A nanobody against a fungal thioesterase domain

The target is a thioesterase domain-containing protein from Pezizomycotina, possibly one domain of the full protein: MRRNSPIYEFLLSDILLVSASKGVVTARLPVKLCHLNSKGTLHGTVSACLTDWAGGLAIATHGREKTGVSTDIHTTFLSTAKEGDVLEIEGRTDKVGGTLAFTSVEIRKVGEDGASGVVAMGSHTKYVKQ

The starting binder is a nanobody (VHH): QVQLQESGGGLVQAGGSLRLSCAASGHTFRIQSMGWFRQAPGKEREFVGAIILLVGETSYADSVKDRFTISRDNAKNTVYLEMNNLKPEDTAVYYCAAANRAILSPSQQGSIDYWGQGTQVTVSS

The predicted pose of the binder on its target:
Amino acid sequence: MRRNSPIYEFLLSDILLVSASKGVVTARLPVKLCHLNSKGTLHGTVSACLTDWAGGLAIATHGREKTGVSTDIHTTFLSTAKEGDVLEIEGRTDKVGGTLAFTSVEIRKVGEDGASGVVAMGSHTKYVKQ
Amino acid sequence: QVQLQESGGGLVQAGGSLRLSCAASGHTFRIQSMGWFRQAPGKEREFVGAIILLVGETSYADSVKDRFTISRDNAKNTVYLEMNNLKPEDTAVYYCAAANRAILSPSQQGSIDYWGQGTQVTVSS
């Protein structure tokens, strides 16, 4: 069972789940002041947090009692976002085995024709042994 | 408007079990998460646990981890709190909570959109 997460509370309190199906979750997060670095653009730790969160949630759509613990989280930062932008986050399971689950996460800005506004891409591997 | 109705509270001996229910009615389409808080006499209301309704992902306070389980029946707009191995310190009024966001915020109770009226749980030693 997962403990409550103050990091998710602080960074993701406004996150809205848009859809979920087996192996895929989509969410949206409005970018607000608490998400910005000193230059007024999206802080990289927010993108890393979203990679962590969305990967775990995608695994949860498989109906497992436990989503496990992370072995790897990787985030590649591709572009910026600013206050007032809305991020769309897609987490998907690439493989769910008996011991390891592998996920991919894409973060993009809404309103920039999908792929053109990619903010970050990530992967998240979890140890999910039964 | 959304109404949350708790049920299942009562008196139980230490080591026993109870199952609380919370049925949501009204305009429930915006609710993304539901959960439970509790308040013992003379104490502040504290987070017990929560569930993201669409996905089934749960989270719990450390004090109840491994003893309490939250589950859902989305067809009935109902969540459950199964409480096992109850201790006298679990005695409290238990409140159902719901939010129009995926993460039910334990430290910011003002982000909860709807509260139930509460149900008393009393654990005797």

The site comprises the target's N-terminal loop (Met1 to Asn4), helical residues Tyr8 and Glu9, a loop from Leu12 to Ile15, strand residues Leu16, Leu17, Ser19, Ala20 and Val25, and a helical face bearing Trp53, Leu57, Ala60 and Thr61. Numbering runs sequentially along each chain and follows no antibody scheme. Every structure and binding effect here is computed, not measured. Each round alters the nanobody and is compared with the incumbent, the best design so far.

Round 1 makes the CDR3 changes R101K and A102S. Arg101 forms a salt bridge with the target's Asp14 and a hydrogen bond to its Ser13 backbone, while Ala102 bonds backbone to backbone with target Ile15. The variant is predicted to bind far more weakly, with no reliable pose. Lysine keeps the charge but may not bridge both partners, and serine adds polarity beside a hydrophobic residue.

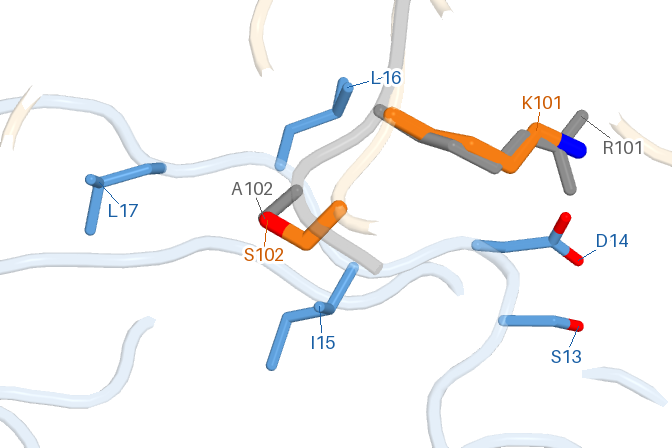
R101K and A102S overlaid on the incumbent's pose, with old side chains gray, new ones orange and target residues Ser13 to Leu17 blue. Only one of the repeated predictions is pictured each time, with dashes for its possible hydrogen bonds; the text follows the consensus of the predictions, so the two can differ.

Round 2 tries I103E and S107P, also in CDR3. Ile103 rests against the target's Tyr8, Leu12 and Ile15, and Ser107 hydrogen-bonds to target Glu9 through both backbone and side chain. Predicted affinity decreases sharply, and the binder's placement becomes uncertain. Either change could be responsible: glutamate brings charge into a greasy patch, and proline has neither a hydroxyl nor a backbone NH.

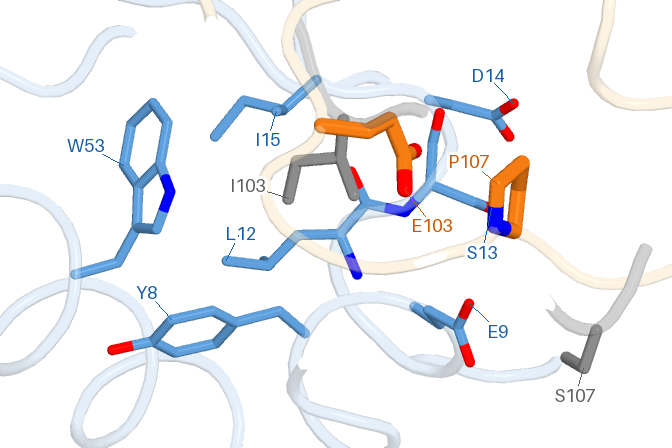
I103E and S107P overlaid on the incumbent's pose, near target Tyr8, Glu9, Leu12 and Ile15.

Round 3 turns to CDR2 with V55W and E57K. Val55 contacts the target's Leu57 and Ala60; the binder's Glu57 touches the same leucine and pairs with target Arg2. The variant scores far below the incumbent and has no dependable pose. Tryptophan may be too bulky against the helix, while lysine would face a like charge on Arg2.

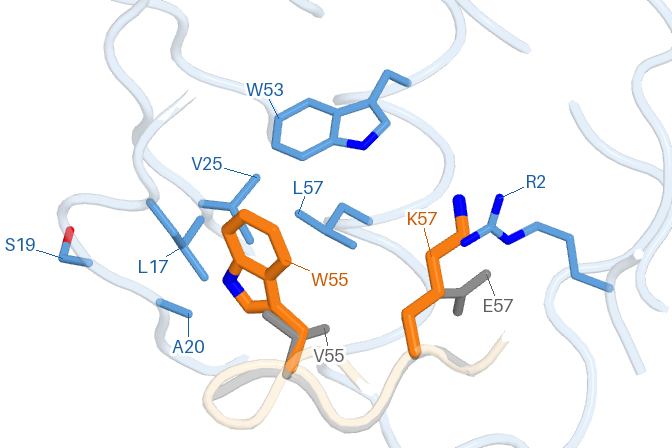
V55W and E57K overlaid on the incumbent's pose, near target Arg2, Trp53 and Leu57.

Round 4 combines S105Q and P106I in CDR3. Ser105 only grazes the target's Glu9, and Pro106 lies against it. The predicted effect is strongly negative. No convincing complex emerges, but losing proline's rigidity or enlarging Ser105 could plausibly reshape this turn.

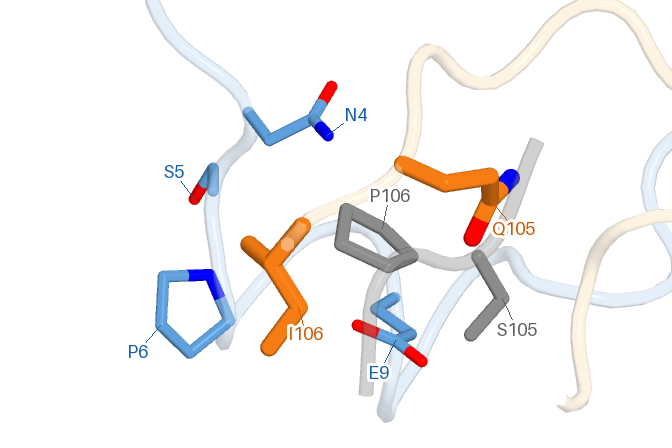
S105Q and P106I beside target Asn4, Pro6 and Glu9.

Round 5 introduces L54F in CDR2 and I103Y in CDR3. Leu54 sits on the target's Leu17, Ser19 and Ala20, and Ile103 on its Tyr8, Leu12 and Ile15. This is expected to be a much weaker binder, and its pose is unresolved. One or both patches may lack room for an aromatic ring.

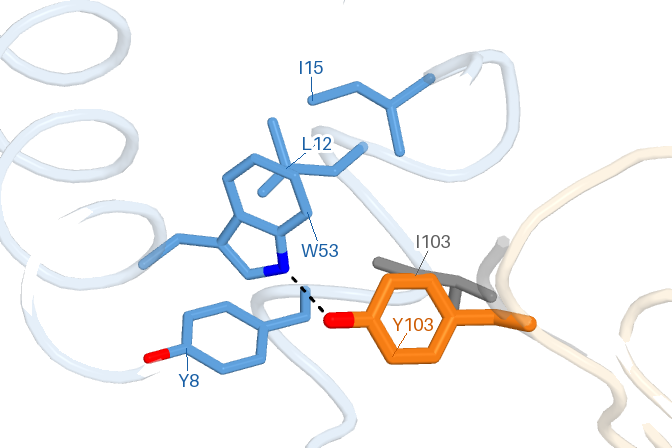
I103Y among target Tyr8, Leu12, Ile15 and Trp53.

Round 6 tests I52V in CDR2 and L104F in CDR3. Ile52 brushes the target's Leu17 and Leu57, and Leu104 has no consistent contact. Predicted affinity is essentially unchanged, so the incumbent stays. Val52 still skims Leu17, Phe104 finds no steady partner, and Ser107 loses its backbone bond to target Glu9. Both positions seem peripheral.

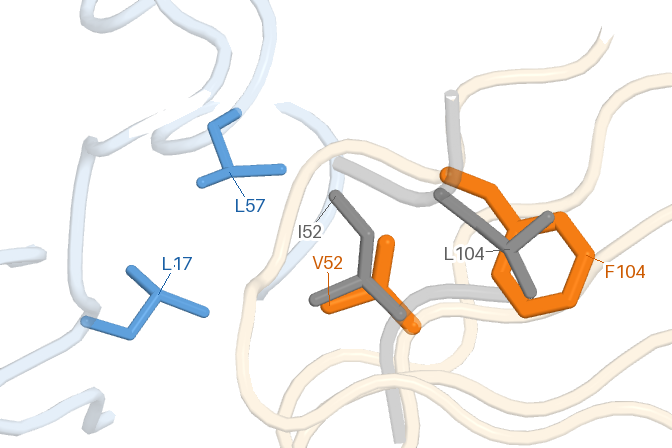
I52V and L104F, shown with target Leu17 and Leu57.

Round 7 pairs Q32K in CDR1 with R101H. Gln32 lies on the target's Leu16 and Leu17 and hydrogen-bonds to the Leu17 backbone; Arg101 holds target Ser13 and Asp14. The variant is predicted to bind much more weakly and cannot be placed with confidence. Lysine may suit the two leucines poorly, and the shorter, mostly neutral histidine probably leaves Asp14 without a countercharge.

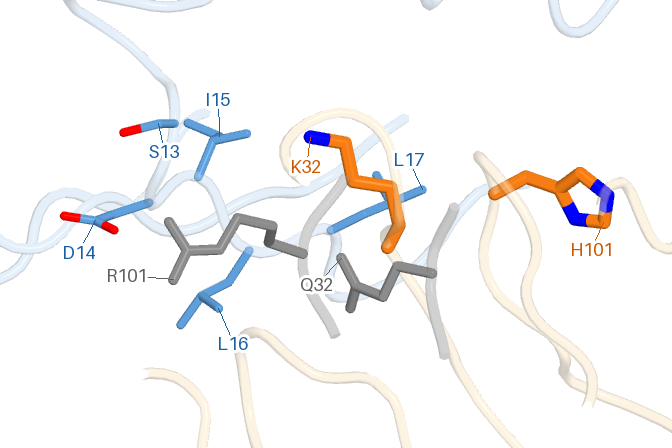
Q32K and R101H along target Ser13 to Leu17.

Round 8 makes V55I and E57G, at the residues that cover the target's Leu57 and Ala60 and pair with its Arg2. It scores well below the incumbent, a large drop with no trustworthy pose. Glycine removes the acid and loosens the loop, a likely cost, although isoleucine's extra carbon may also crowd the helix.

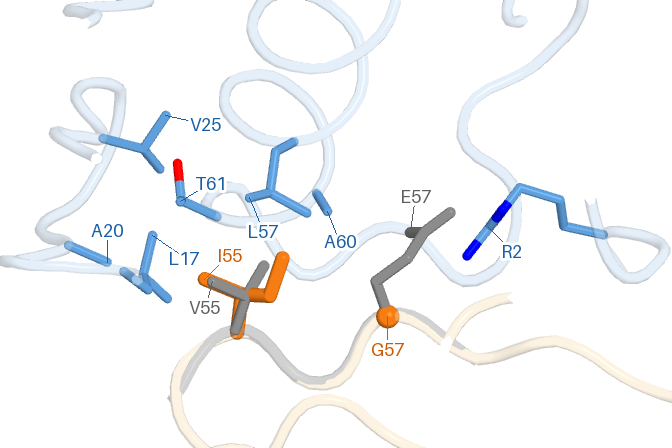
V55I and E57G overlaid on the incumbent's pose, near target Arg2, Leu57 and Ala60.

Round 9 brings N100S and S107N to CDR3. Asn100 makes only glancing contact with the target's Leu16, whereas Ser107 bonds twice to its Glu9. Predicted affinity decreases steeply, and the pose is uncertain. Asparagine can donate hydrogen bonds, but perhaps not from the spot that serine's short hydroxyl occupies.

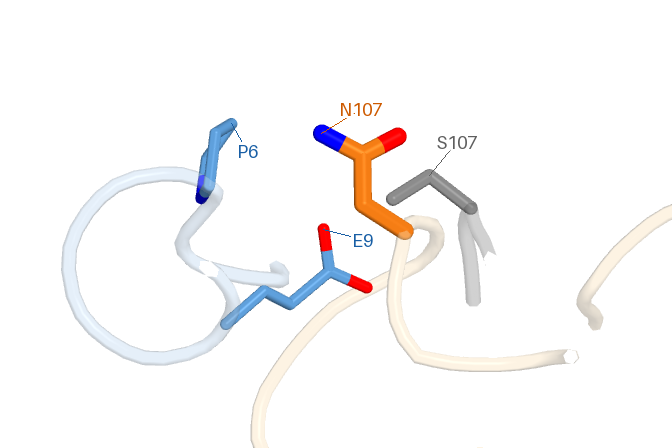
S107N overlaid on the incumbent's pose, near target Pro6 and Glu9.

Round 10 tries L54I and A102V. Leu54 covers the target's Leu17, Ser19 and Ala20, and the Ala102 backbone pairs with target Ile15. The predicted effect is negative, and no reliable pose results. Both replacements branch at the first side-chain carbon, which could spoil the fit at 54 or hinder the backbone pairing at 102.

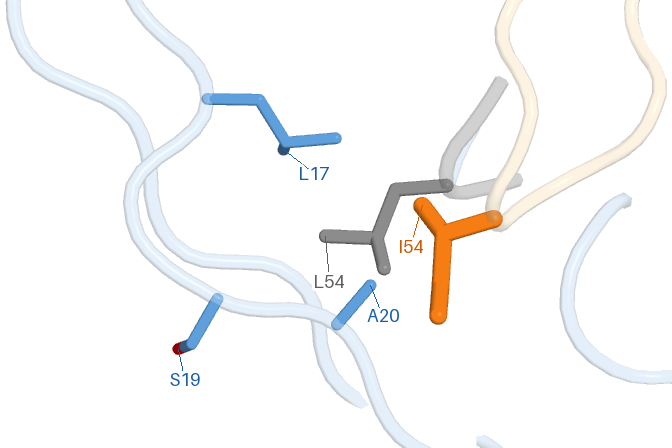
L54I against target Leu17, Ser19 and Ala20.

Round 11 combines R30S in CDR1 with S59W in CDR2. Arg30 has no lasting contact, and Ser59 lightly touches the target's Arg2, Arg3 and Asn4. The variant is predicted to bind more tightly and becomes the incumbent. Trp59 now lies against Asn4, which the binder's Phe47 no longer contacts, and Ser30 stays clear of the target. The ring probably fills space that serine left open, though R30S may contribute indirectly.

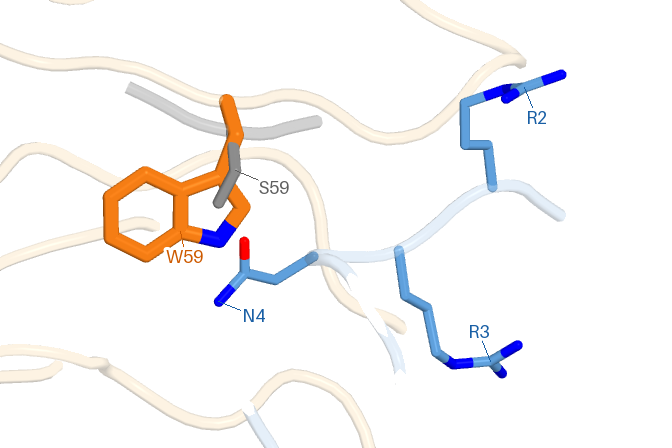
S59W beside target Arg2, Arg3 and Asn4.

Round 12 makes N100R and S107A. Asn100 skims the target's Leu16, and Ser107 supplies the hydrogen bonds to its Glu9. This is expected to be a weaker binder. Arg100 also just skims Leu16, while Ala107 has no steady contact. The binder's Glu57 gains packing on target Arg2, but Ala102 loses its backbone bond to target Ile15. Losing the hydroxyl may loosen CDR3 beyond position 107 itself.

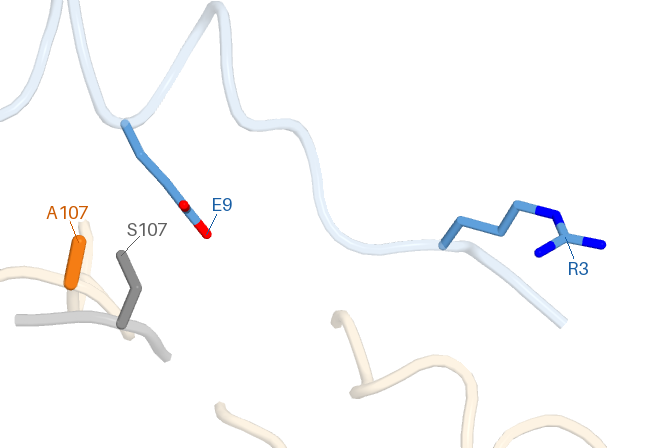
S107A, shown with target Arg3 and Glu9.

Round 13 tests R101Y and S111R in CDR3. In the incumbent, Arg101 forms a salt bridge with the target's Asp14, and Ser111 has no regular partner. Predicted affinity increases, and both changes are carried forward. Arg111 takes over the salt bridge, lies against target Ser13 and hydrogen-bonds to its backbone. Tyr101 rests on Asp14 and Leu16, and Ala102 gains packing on target Ile15. Asp14 thus appears to favor a nearby arginine that need not come from position 101, a replacement that rounds 1 and 7 lacked.

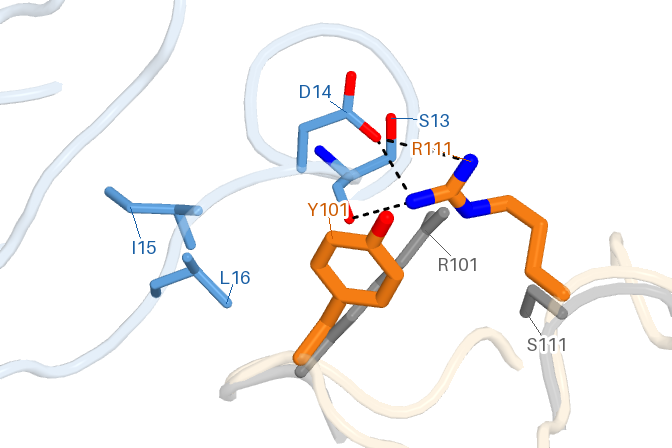
R101Y and S111R around target Ser13, Asp14 and Leu16.

Round 14 introduces E57D and S105G. At this stage the binder's Glu57 leans on the target's Leu57 without a salt bridge, and Ser105 touches and hydrogen-bonds to target Glu9. The variant scores above the incumbent and replaces it. Asp57 pairs with target Arg2 and contacts Leu57 and Ala60. Gly105 hardly touches Glu9, but Ile103 now reaches it, Gln108 trades a bond from its own backbone for one to the Glu9 backbone, and Trp59 gains contact with Arg2. The shorter acid may place its charge better, or glycine may let CDR3 settle; the round cannot separate the two.

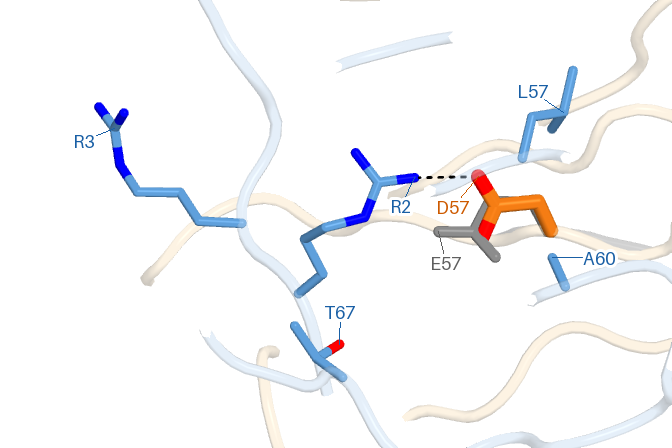
E57D near target Arg2, Leu57 and Ala60.

Round 15 pairs I103T with S107Y. Ile103 now contacts the target's Tyr8, Glu9, Leu12, Ile15 and Trp53, and Ser107 still bonds twice to Glu9. The predicted effect is large and negative. Thr103 keeps only the Tyr8 packing and adds a hydrogen bond to the Leu12 backbone. Tyr107 spreads over target Pro6, Glu9 and Phe10, keeping its backbone bond but not the side-chain one. Gln108 and Arg111 gain contacts, yet framework Tyr60 loses its hold on the target's Met1, Arg2 and Asn4. The new contacts apparently cannot repay the lost hydrophobic burial and backbone pairing.

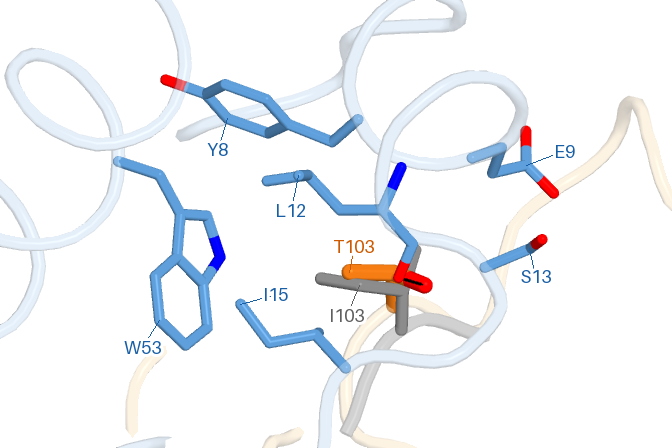
I103T among target Tyr8, Leu12, Ile15 and Trp53.

Round 16 makes L54Y and Y101L. Leu54 rests on the target's Leu17, Ser19 and Ala20, while Tyr101 in this incumbent only brushes target Ser13, Ile15 and Leu16. The variant is expected to be a far weaker binder, with no well-defined pose. As in round 5, a ring at 54 may be too large, though Y101L could share the blame.

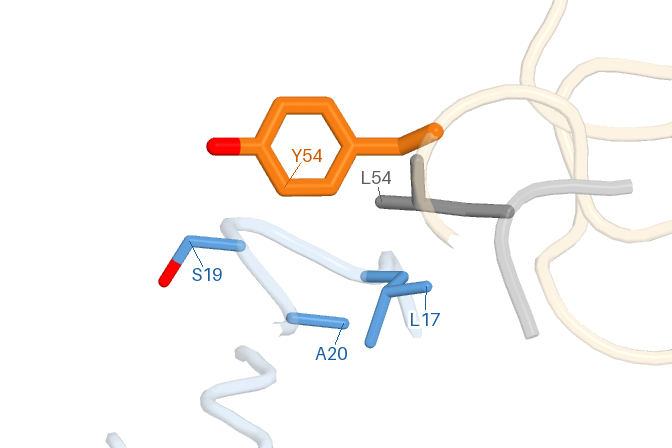
L54Y against target Leu17, Ser19 and Ala20.

Round 17 tries I52V with N100Q. Ile52 grazes the target's Leu17, Trp53 and Leu57, and Asn100 its Leu16. The variant scores about level with the incumbent and is not kept. Val52 and Gln100 make only faint contact with Leu17 and Leu16 respectively, and Ala102 gains packing on Leu17. Conservative changes at these margins seem to matter little.

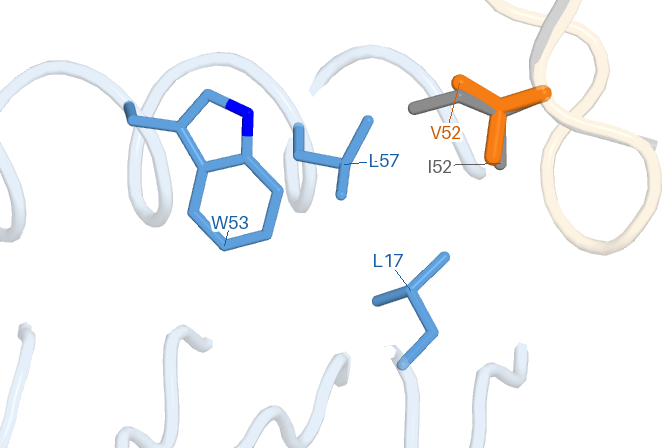
I52V near target Leu17, Trp53 and Leu57.

The best design overall comes from round 14 and carries R30S, E57D, S59W, R101Y, S105G and S111R. It is predicted to bind far more tightly than the start, with a confidently modelled interface.

Its sequence is: QVQLQESGGGLVQAGGSLRLSCAASGHTFSIQSMGWFRQAPGKEREFVGAIILLVGDTWYADSVKDRFTISRDNAKNTVYLEMNNLKPEDTAVYYCAAANYAILGPSQQGRIDYWGQGTQVTVSS

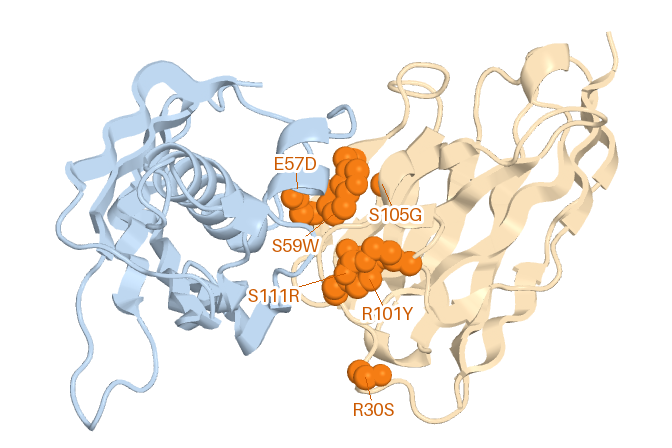
The whole final complex, with the target pale blue, the binder pale orange and side chains that differ from the start as orange spheres.

The predictions favor moderately sized aliphatic side chains on this target's hydrophobic patches: Ile103 against the target's Tyr8, Leu12, Ile15 and Trp53, Leu54 against its Leu17, Ser19 and Ala20, and Val55 against its Leu57, Ala60 and Thr61. Around these, they favor well-placed polar partners: Gln32 for the target's Leu17 backbone, Ser107 and Gln108 for its Glu9, Arg111 for its Ser13 and Asp14, and Asp57 and Asp62 for its Arg2 and Arg3. A large ring fits at 59, over the target's Arg2 and Asn4, and the backbones of Tyr60 and Ala102 pair with the target's N-terminal loop and Ile15.

Because changes always come in pairs, the cautions are inferences. The predictions disfavor aromatic rings at 54, 55 and 103, polar residues at 103, losing the acid at 57, replacing Ala102, Pro106 or Ser107, and leaving the target's Asp14 without an arginine. They point instead to keeping the close-fitting core and adding contacts from underused positions at its edge, such as 59 and 111.